Nanobody variants against a halobacterial PRC-barrel domain protein

The starting design was a 121-residue nanobody that sat across the strands and neighbouring loops of its target, a PRC-barrel domain-containing protein from Halobacteria. The structures and binding effects described here were all predicted from modelled interfaces, not measured.

Target sequence: MNTATIDDERIEERIENPEPKHLLRLREGRVIGVHTDSYDIIGRVTEEGELEVASDGEVGVIVSIYILLGGGESQFAYLIYSNDSLGEKMELNIVGPGGESEPLEGLEVVSDE

Starting nanobody sequence: QVQLQESGGGLVQPGGSLRLSCAASGRTSSILLMSWFRQAPGKEREFVAVAPRGKDRTFYADSVQGRFTVSRDDAKNTVYLQMNSLKPEDTAVYYCAIKLFHSTRNGYDYWGQGTQVTVSS

The predicted pose of the binder on its target:
Amino acid sequence: MNTATIDDERIEERIENPEPKHLLRLREGRVIGVHTDSYDIIGRVTEEGELEVASDGEVGVIVSIYILLGGGESQFAYLIYSNDSLGEKMELNIVGPGGESEPLEGLEVVSDE
Amino acid sequence: QVQLQESGGGLVQPGGSLRLSCAASGRTSSILLMSWFRQAPGKEREFVAVAPRGKDRTFYADSVQGRFTVSRDDAKNTVYLQMNSLKPEDTAVYYCAIKLFHSTRNGYDYWGQGTQVTVSS
Repeated sequence: MNTATIDDERIEERIENPEPKHLLRLREGRVIGVHTDSYDIIGRVTEEGELEVASDGEVGVIVSIYILLGGGESQFAYLIYSNDSLGEKMELNIVGPGGESEPLEGLEVVSDE
Repeated sequence: QVQLQESGGGLVQPGGSLRLSCAASGRTSSILLMSWFRQAPGKEREFVAVAPRGKDRTFYADSVQGRFTVSRDDAKNTVYLQMNSLKPEDTAVYYCAIKLFHSTRNGYDYWGQGTQVTVSS
């Protein structure tokens, strides 16, 4: 089944197994490709990520995106890094009834043009 | 170590309104999603509404769109459900659920015990 994809010529940067630094440098308005087991999404960054510290000292980064293609009925998602007592996670989280989340496997940054 | 306490349920006539609240207490952490579900007798639990982190990203079940409004007060870690134009079909136990920012599971992390809403003349 074909899903939303970005032509290689438009990809400014392709990242396998993203790290927190890759989320932290995403700027508002940037178009990105997001890949998980179930999703191949094209989205636009709507809120940039910052290091956030929970009151219990656990660390995370949240990037908000608007889904342009590939999200089914969902229009919003988050890219989330978290580091808690059970370890580190890098995930796509879909805003929807199921509270769905999946490990983030790939990230593509699209040229501004 | 989060406890959810729903309140605001009760008996109301058709066309009436109720406002439900659900306060999260316990270990403080950032809450990503705050949601409402409901379960009528003999039916499976169904999604009602979700208030994600950030404004203007709420999402509703078709059956309540335009009649219910979900909102959250992050200073109080509380989600609300304003229910207007209530119908007998809205009769159910209403549950709140939350998903934490650094959750270790797929889906919602904590669920309340529920509050009964009964719409009857």

Numbering is sequential along each chain, with no antibody scheme, and residues are the nanobody's unless marked as the target's. Leu32 in CDR1, Pro52 in CDR2 and Phe101 in CDR3 covered a largely nonpolar target patch around Ile62, Tyr78, Ile80 and Val95. Arg53 and Arg57 in CDR2 paired with target Glu52 and Glu47, respectively, while the end of CDR3 followed the target from Gly96 to Ser101. This design served as the current lead at the outset.

P52E + N106Y weakened predicted binding. Pro52 had rested on target Tyr78 and Val95, and Asn106 had hydrogen-bonded to the backbone of target Ser101. The variant could not be placed reliably, but a charge on a nonpolar surface and a bulky ring replacing a small amide were both plausible liabilities.

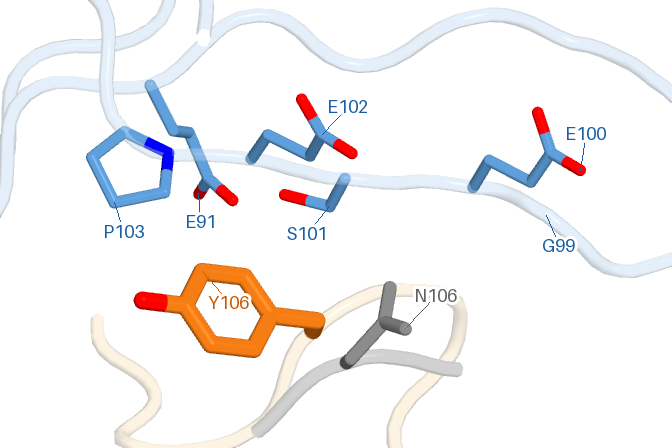
N106Y near target Gly99, Glu100 and Ser101, with the old side chain gray, the new one orange and target residues blue. In every panel, a dashed line is a polar contact in that particular model; only those that persist from model to model count as bonds in the text.

With K99N, predicted binding was much weaker, and no dependable pose emerged. Lys99 in CDR3 had lain against target Gly99. Shorter, uncharged asparagine probably could not reach as far or complement this acidic target as well.

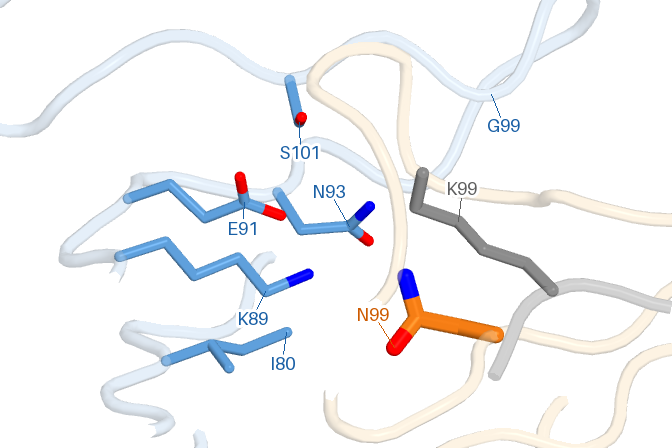
K99N with target Glu91, Asn93, Gly99 and Ser101.

L32Y also made predicted binding much weaker. Leu32 had nestled among target Tyr78, Ile80 and Asn93. The new arrangement was uncertain, but a rigid phenol ring may have fitted poorly where a compact, branched side chain had sat.

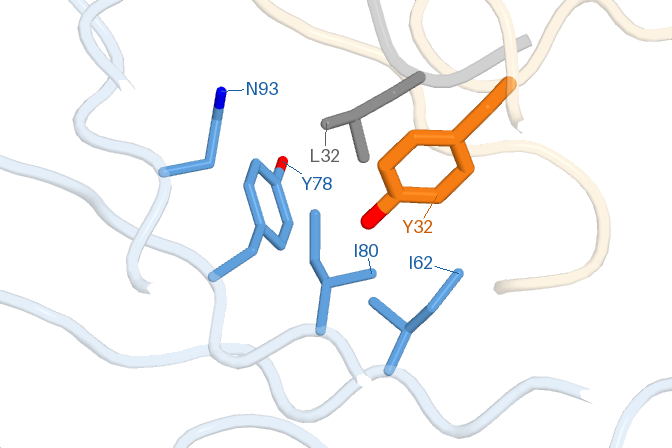
L32Y beside target Tyr78, Ile80 and Asn93.

L33F + R53G + G107L gave far weaker predicted binding and no trustworthy pose. Leu33 had only grazed the target. Arg53 had supplied a salt bridge to target Glu52, and Gly107 a backbone hydrogen bond to target Gly99. Losing the charge or crowding that close backbone approach could each have hurt.

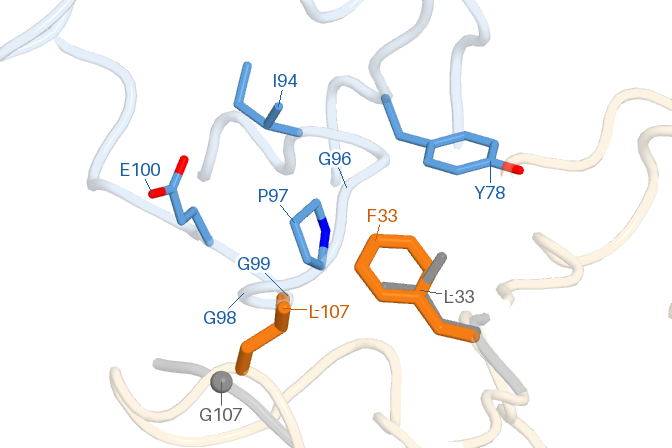
G107L and L33F near target Tyr78 and Gly96 to Glu100, with the variant laid onto the earlier pose.

Predicted binding was far weaker for L32F, whose position on the target was unresolved. Phenylalanine lacks tyrosine's hydroxyl, so the ring itself seemed the likely problem beside target Tyr78 and Ile80.

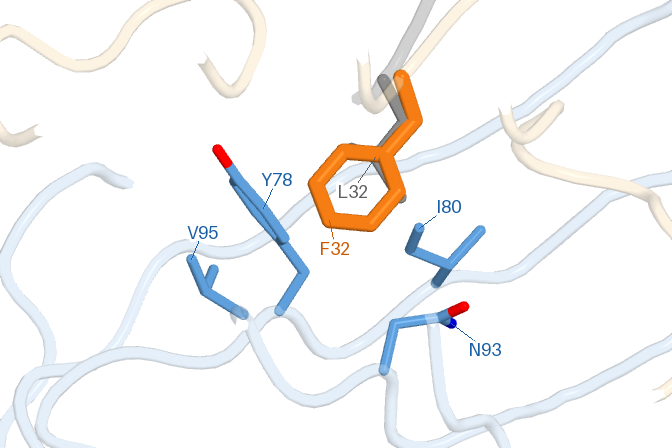
L32F against target Tyr78, Ile80 and Asn93, with the variant laid onto the earlier pose.

L32F + R53A + H102S likewise left predicted binding much weaker, without a credible pose. It removed the side chains through which Arg53 met target Glu52 and His102 hydrogen-bonded to target Glu58. Since L32F was damaging alone, little could be learned about the other changes.

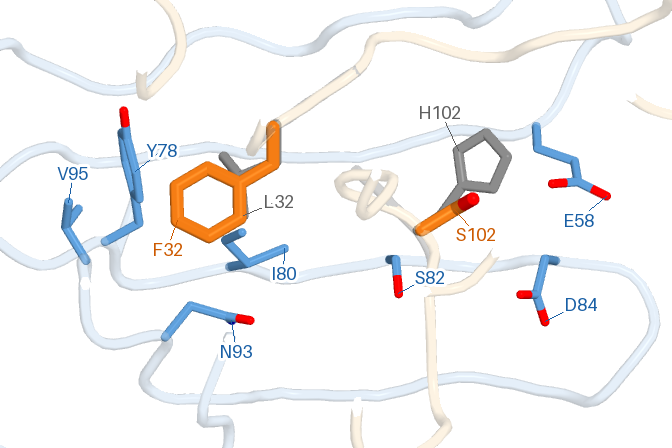
H102S and L32F among target Glu58, Tyr78, Ile80 and Asp84, with the variant laid onto the earlier pose.

For R105K + Y108D, predicted binding was much weaker and the pose indeterminate. Arg105 had scarcely met target Ser101, whereas Tyr108 had lain on target Gly99 and hydrogen-bonded to the backbone of target Gly96. Trading that ring for a short acid was the likelier cause, though it was not tested alone.

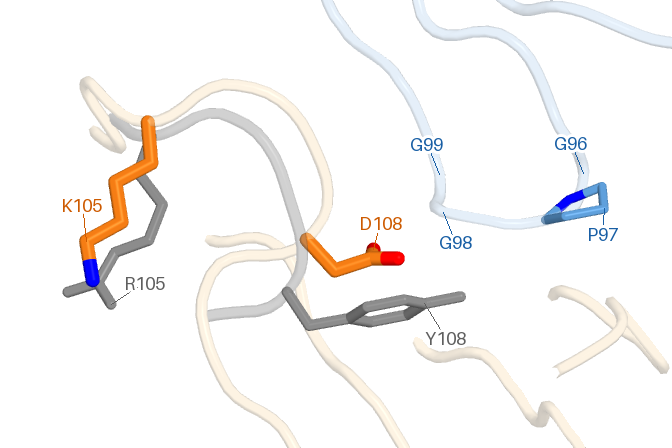
Y108D and R105K with target Gly96 to Gly99.

F101I + H102N strengthened predicted binding and became the current lead. Ile101 kept the ring's contacts with target Ile62 and Ile80, but not with target Gly60. Asn102 hydrogen-bonded to target Asp84, where histidine had engaged target Glu58, and Phe59 in CDR2 gained contact with target Glu73. Either a snugger aliphatic fit or the new polar partner may have helped.

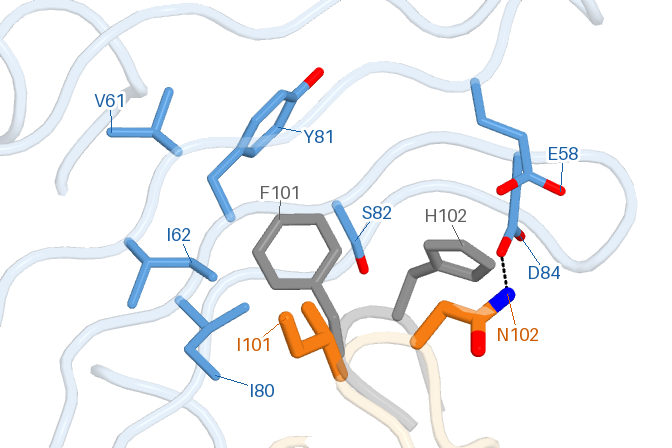
F101I and H102N with target Glu58, Ile62, Ile80 and Asp84.

D56R + R57N made predicted binding weaker. Asp56 had no steady partner, while Arg56 formed a salt bridge with target Glu47, and Asn57 still touched target Phe76 as arginine had. However, Pro52 lost target Val95, and Phe59 lost target Glu73 and Pro97, which perhaps outweighed the new ion pair.

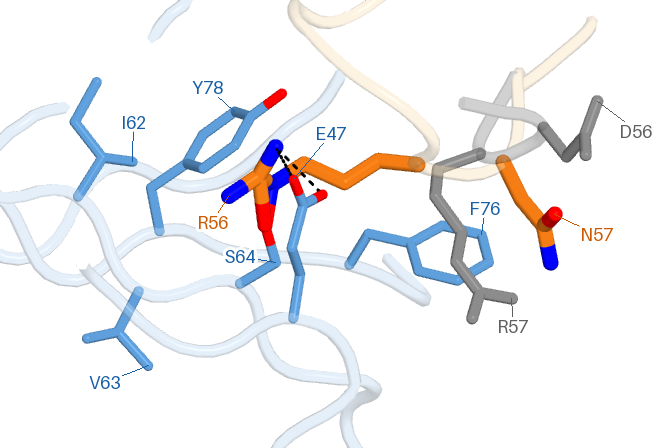
D56R and R57N near target Glu47, Ser64 and Phe76, with the old binder laid onto the new pose.

Much weaker predicted binding followed L32R + R53V, for which no convincing pose was found. The variant put a charge where Leu32 had met target Tyr78 and Ile80, a probable mismatch, and removed the arginine that paired with target Glu52.

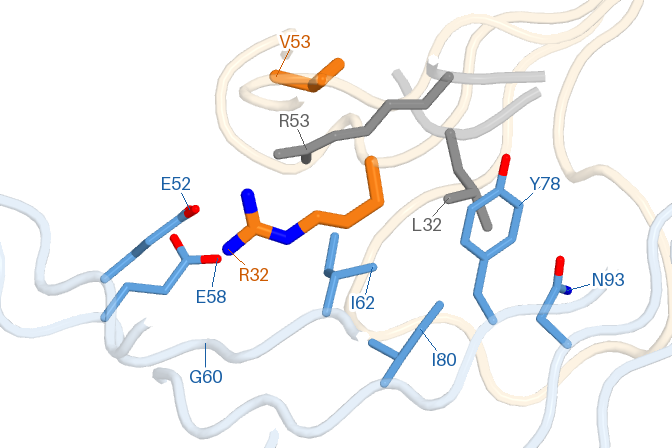
L32R and R53V with target Glu52, Tyr78, Ile80 and Asn93.

L32M + G107A was predicted to bind far more weakly and could not be positioned with confidence. Methionine is nonpolar but lacks leucine's branched shape, and even alanine's methyl might disturb the backbone pairing of Gly107 with target Gly99. Either change could have been responsible.

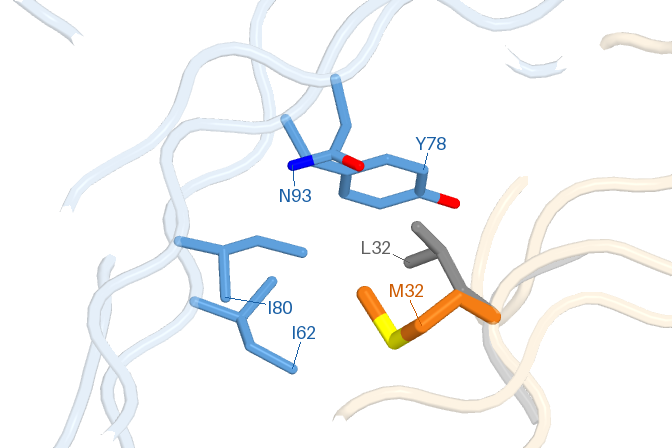
L32M near target Tyr78, Ile80 and Asn93, with the variant laid onto the earlier pose.

With R57S + N102S, predicted binding was weaker. Ser57 stayed against target Phe76, but Ser102 only brushed target Asp84, apparently too short to keep the hydrogen bond. Leu33 also lost target Val95. New contacts of Phe59 with target Gly96 and Thr104 with target Lys89 did not seem to compensate.

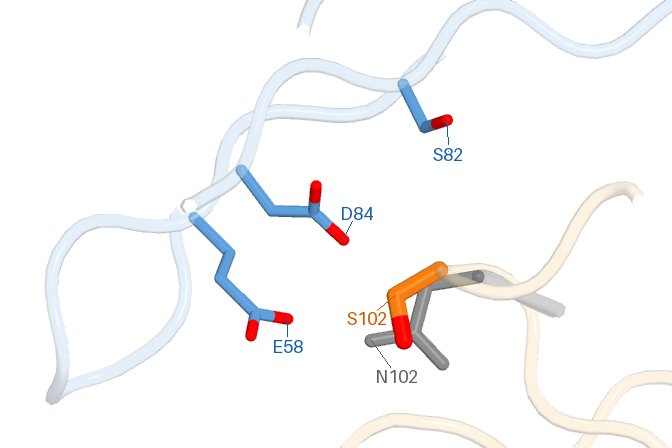
N102S beside target Glu58, Ser82 and Asp84.

D56R alone produced much weaker predicted binding and no reliable pose. Asp56 had lacked any lasting target contact, so the contacts did not explain this result.

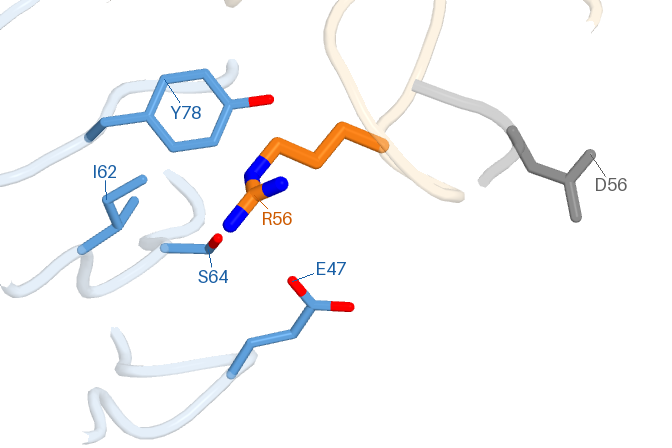
D56R near target Glu47, Ile62 and Ser64, with the variant laid onto the earlier pose.

F59L + N102H left predicted binding about the same, and the current lead was kept. Leu59 only skimmed target Pro97, where the ring had met both it and target Glu73. His102 lay against target Glu58 instead of bonding to target Asp84, and Leu33 lost target Val95. Both positions appeared to have some latitude, unless their effects cancelled.

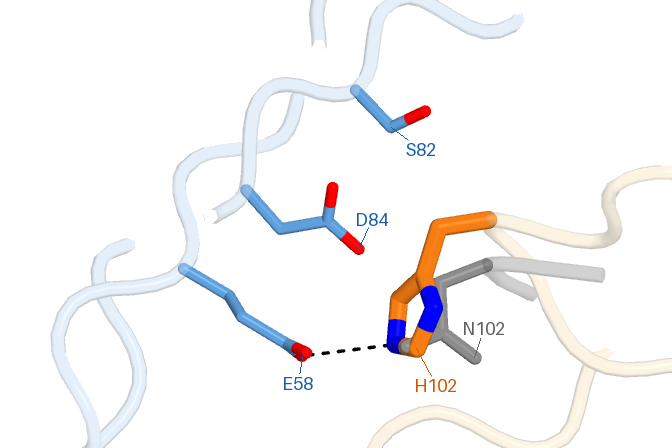
N102H with target Glu58, Ser82 and Asp84.

P52A + R53L + D56R made predicted binding much stronger and was carried forward as the current lead. Ala52 kept proline's contacts with target Tyr78 and Val95. Leu53 retained a backbone hydrogen bond to target Tyr78 but gave up the salt bridge to target Glu52. Arg56 just reached target Phe76, and Lys99 no longer lay against target Gly99, though it hydrogen-bonded to that residue's backbone and to target Ser101. These contacts did not account for so large a gain. Removing proline may have let CDR2 settle differently, and the effect of D56R evidently depended on its neighbours.

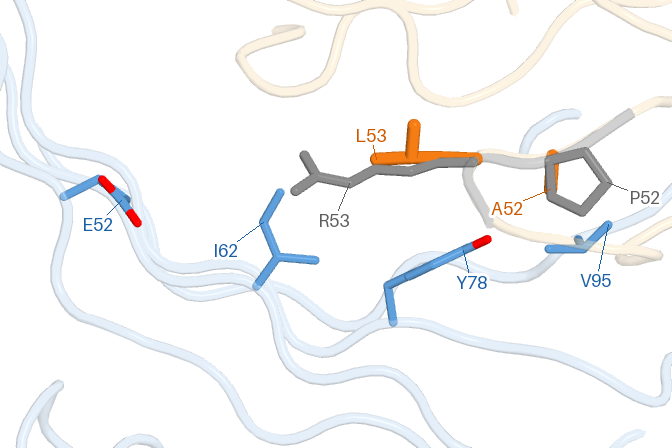
P52A and R53L with target Glu52, Ile62, Tyr78 and Val95.

Predicted binding became far weaker with K99N + T104Q + G107N. Gln104 touched target Leu86 as threonine had, but Asn99 lost lysine's hydrogen bonds and Asn107 lost the backbone pairing with target Gly99. Tyr108 also released target Gly96, and Ile101 left target Ile80. CDR3 seemed to have loosened, consistent with the earlier result for K99N alone.

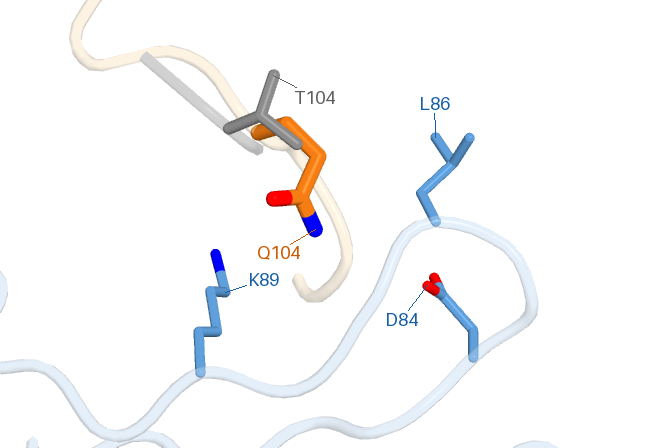
T104Q near target Asp84, Leu86 and Lys89.

K55G gave stronger predicted binding and became the current lead. Neither lysine nor glycine held a steady target contact, so the effect was presumably indirect. Val50 now met target Val95 and Gly96, and Arg57 formed a salt bridge with target Glu47, although Leu53 lost its backbone bond to target Tyr78. Glycine's conformational freedom may have eased the CDR2 turn.

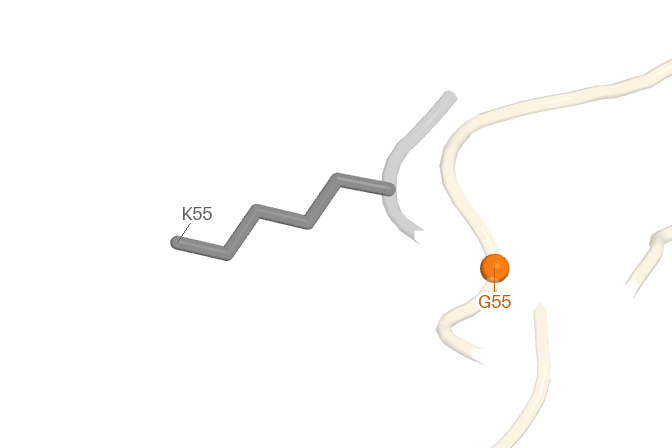
K55G with the old binder laid onto the new pose and no target residue close enough to be drawn.

F59Y + R105Y + Y108F made predicted binding far weaker. Tyr59 preserved the ring's contacts and added target Gly96. Tyr105, however, lost the backbone hydrogen bond to target Ser101, and Phe108 had no hydroxyl to offer target Gly96. Bonds from Lys99 to target Ser101 and Asn102 to target Lys89 also disappeared, pointing to a disturbed CDR3 as the probable cause.

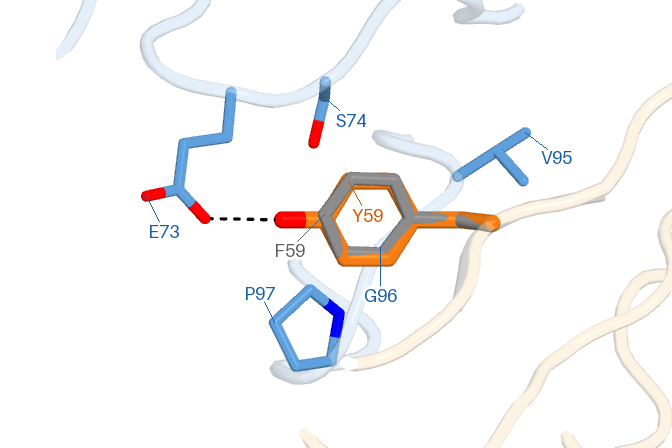
F59Y with target Glu73, Ser74, Gly96 and Pro97.

For A52G + N106L, predicted binding was weaker. Without a methyl group, Gly52 hardly reached target Tyr78 and Val95. Leu106 could not replace asparagine's hydrogen bond to the backbone of target Ser101, and Arg105 and Gly107 lost their backbone bonds too. Leu53 gained contacts with target Ile62 and Tyr78, apparently too little to offset this.

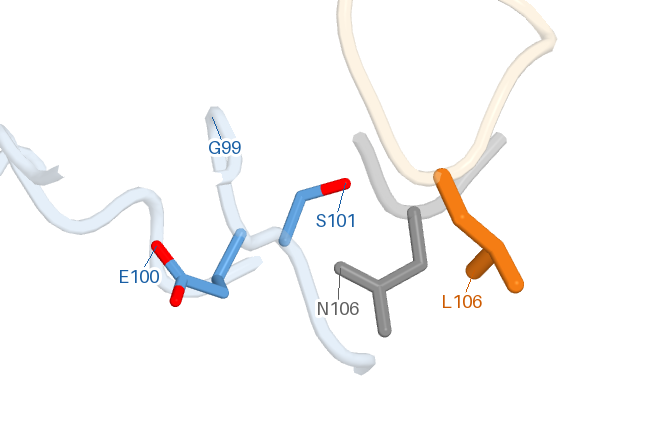
N106L beside target Gly99, Glu100 and Ser101.

The best design overall carried P52A + R53L + K55G + D56R + F101I + H102N. It had a confidently modelled interface and much stronger predicted binding than the start.

Final nanobody sequence: QVQLQESGGGLVQPGGSLRLSCAASGRTSSILLMSWFRQAPGKEREFVAVAALGGRRTFYADSVQGRFTVSRDDAKNTVYLQMNSLKPEDTAVYYCAIKLINSTRNGYDYWGQGTQVTVSS

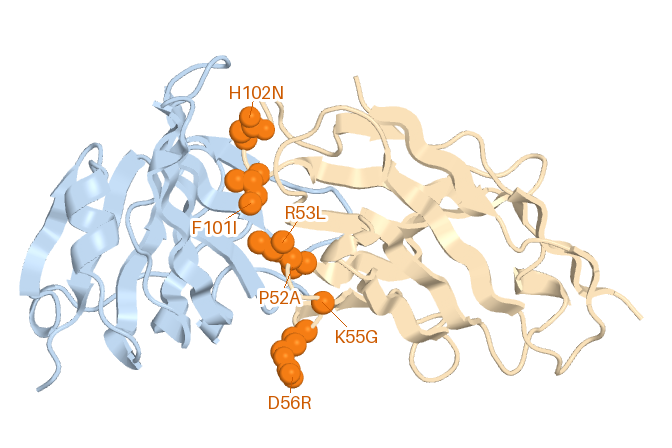
The whole final complex, with the target pale blue, the nanobody pale orange and side chains that differ from the start as orange spheres.

Overall, the predictions favored modest aliphatic side chains on the target's nonpolar strands: Leu32 against target Tyr78 and Ile80, Ala52 against target Tyr78 and Val95, and Ile101 against target Ile62. They also favored a hydrogen-bonded CDR3, with long, basic Lys99, the Asn106 amide, compact Gly107 and the Tyr108 hydroxyl holding the target from Gly96 to Ser101, and polar Asn102 reaching target Asp84. In CDR2, the preferred arrangement had flexible Gly55, with Arg57 paired to target Glu47 and Phe59 on target Pro97.

The clearest things to avoid, on these predictions, were aromatic rings at nanobody position 32, asparagine at 99, and arginine at 56 without accompanying CDR2 changes. Replacing Asn106, Gly107 or Tyr108 always coincided with weaker predicted binding, although those changes were only tried in combinations.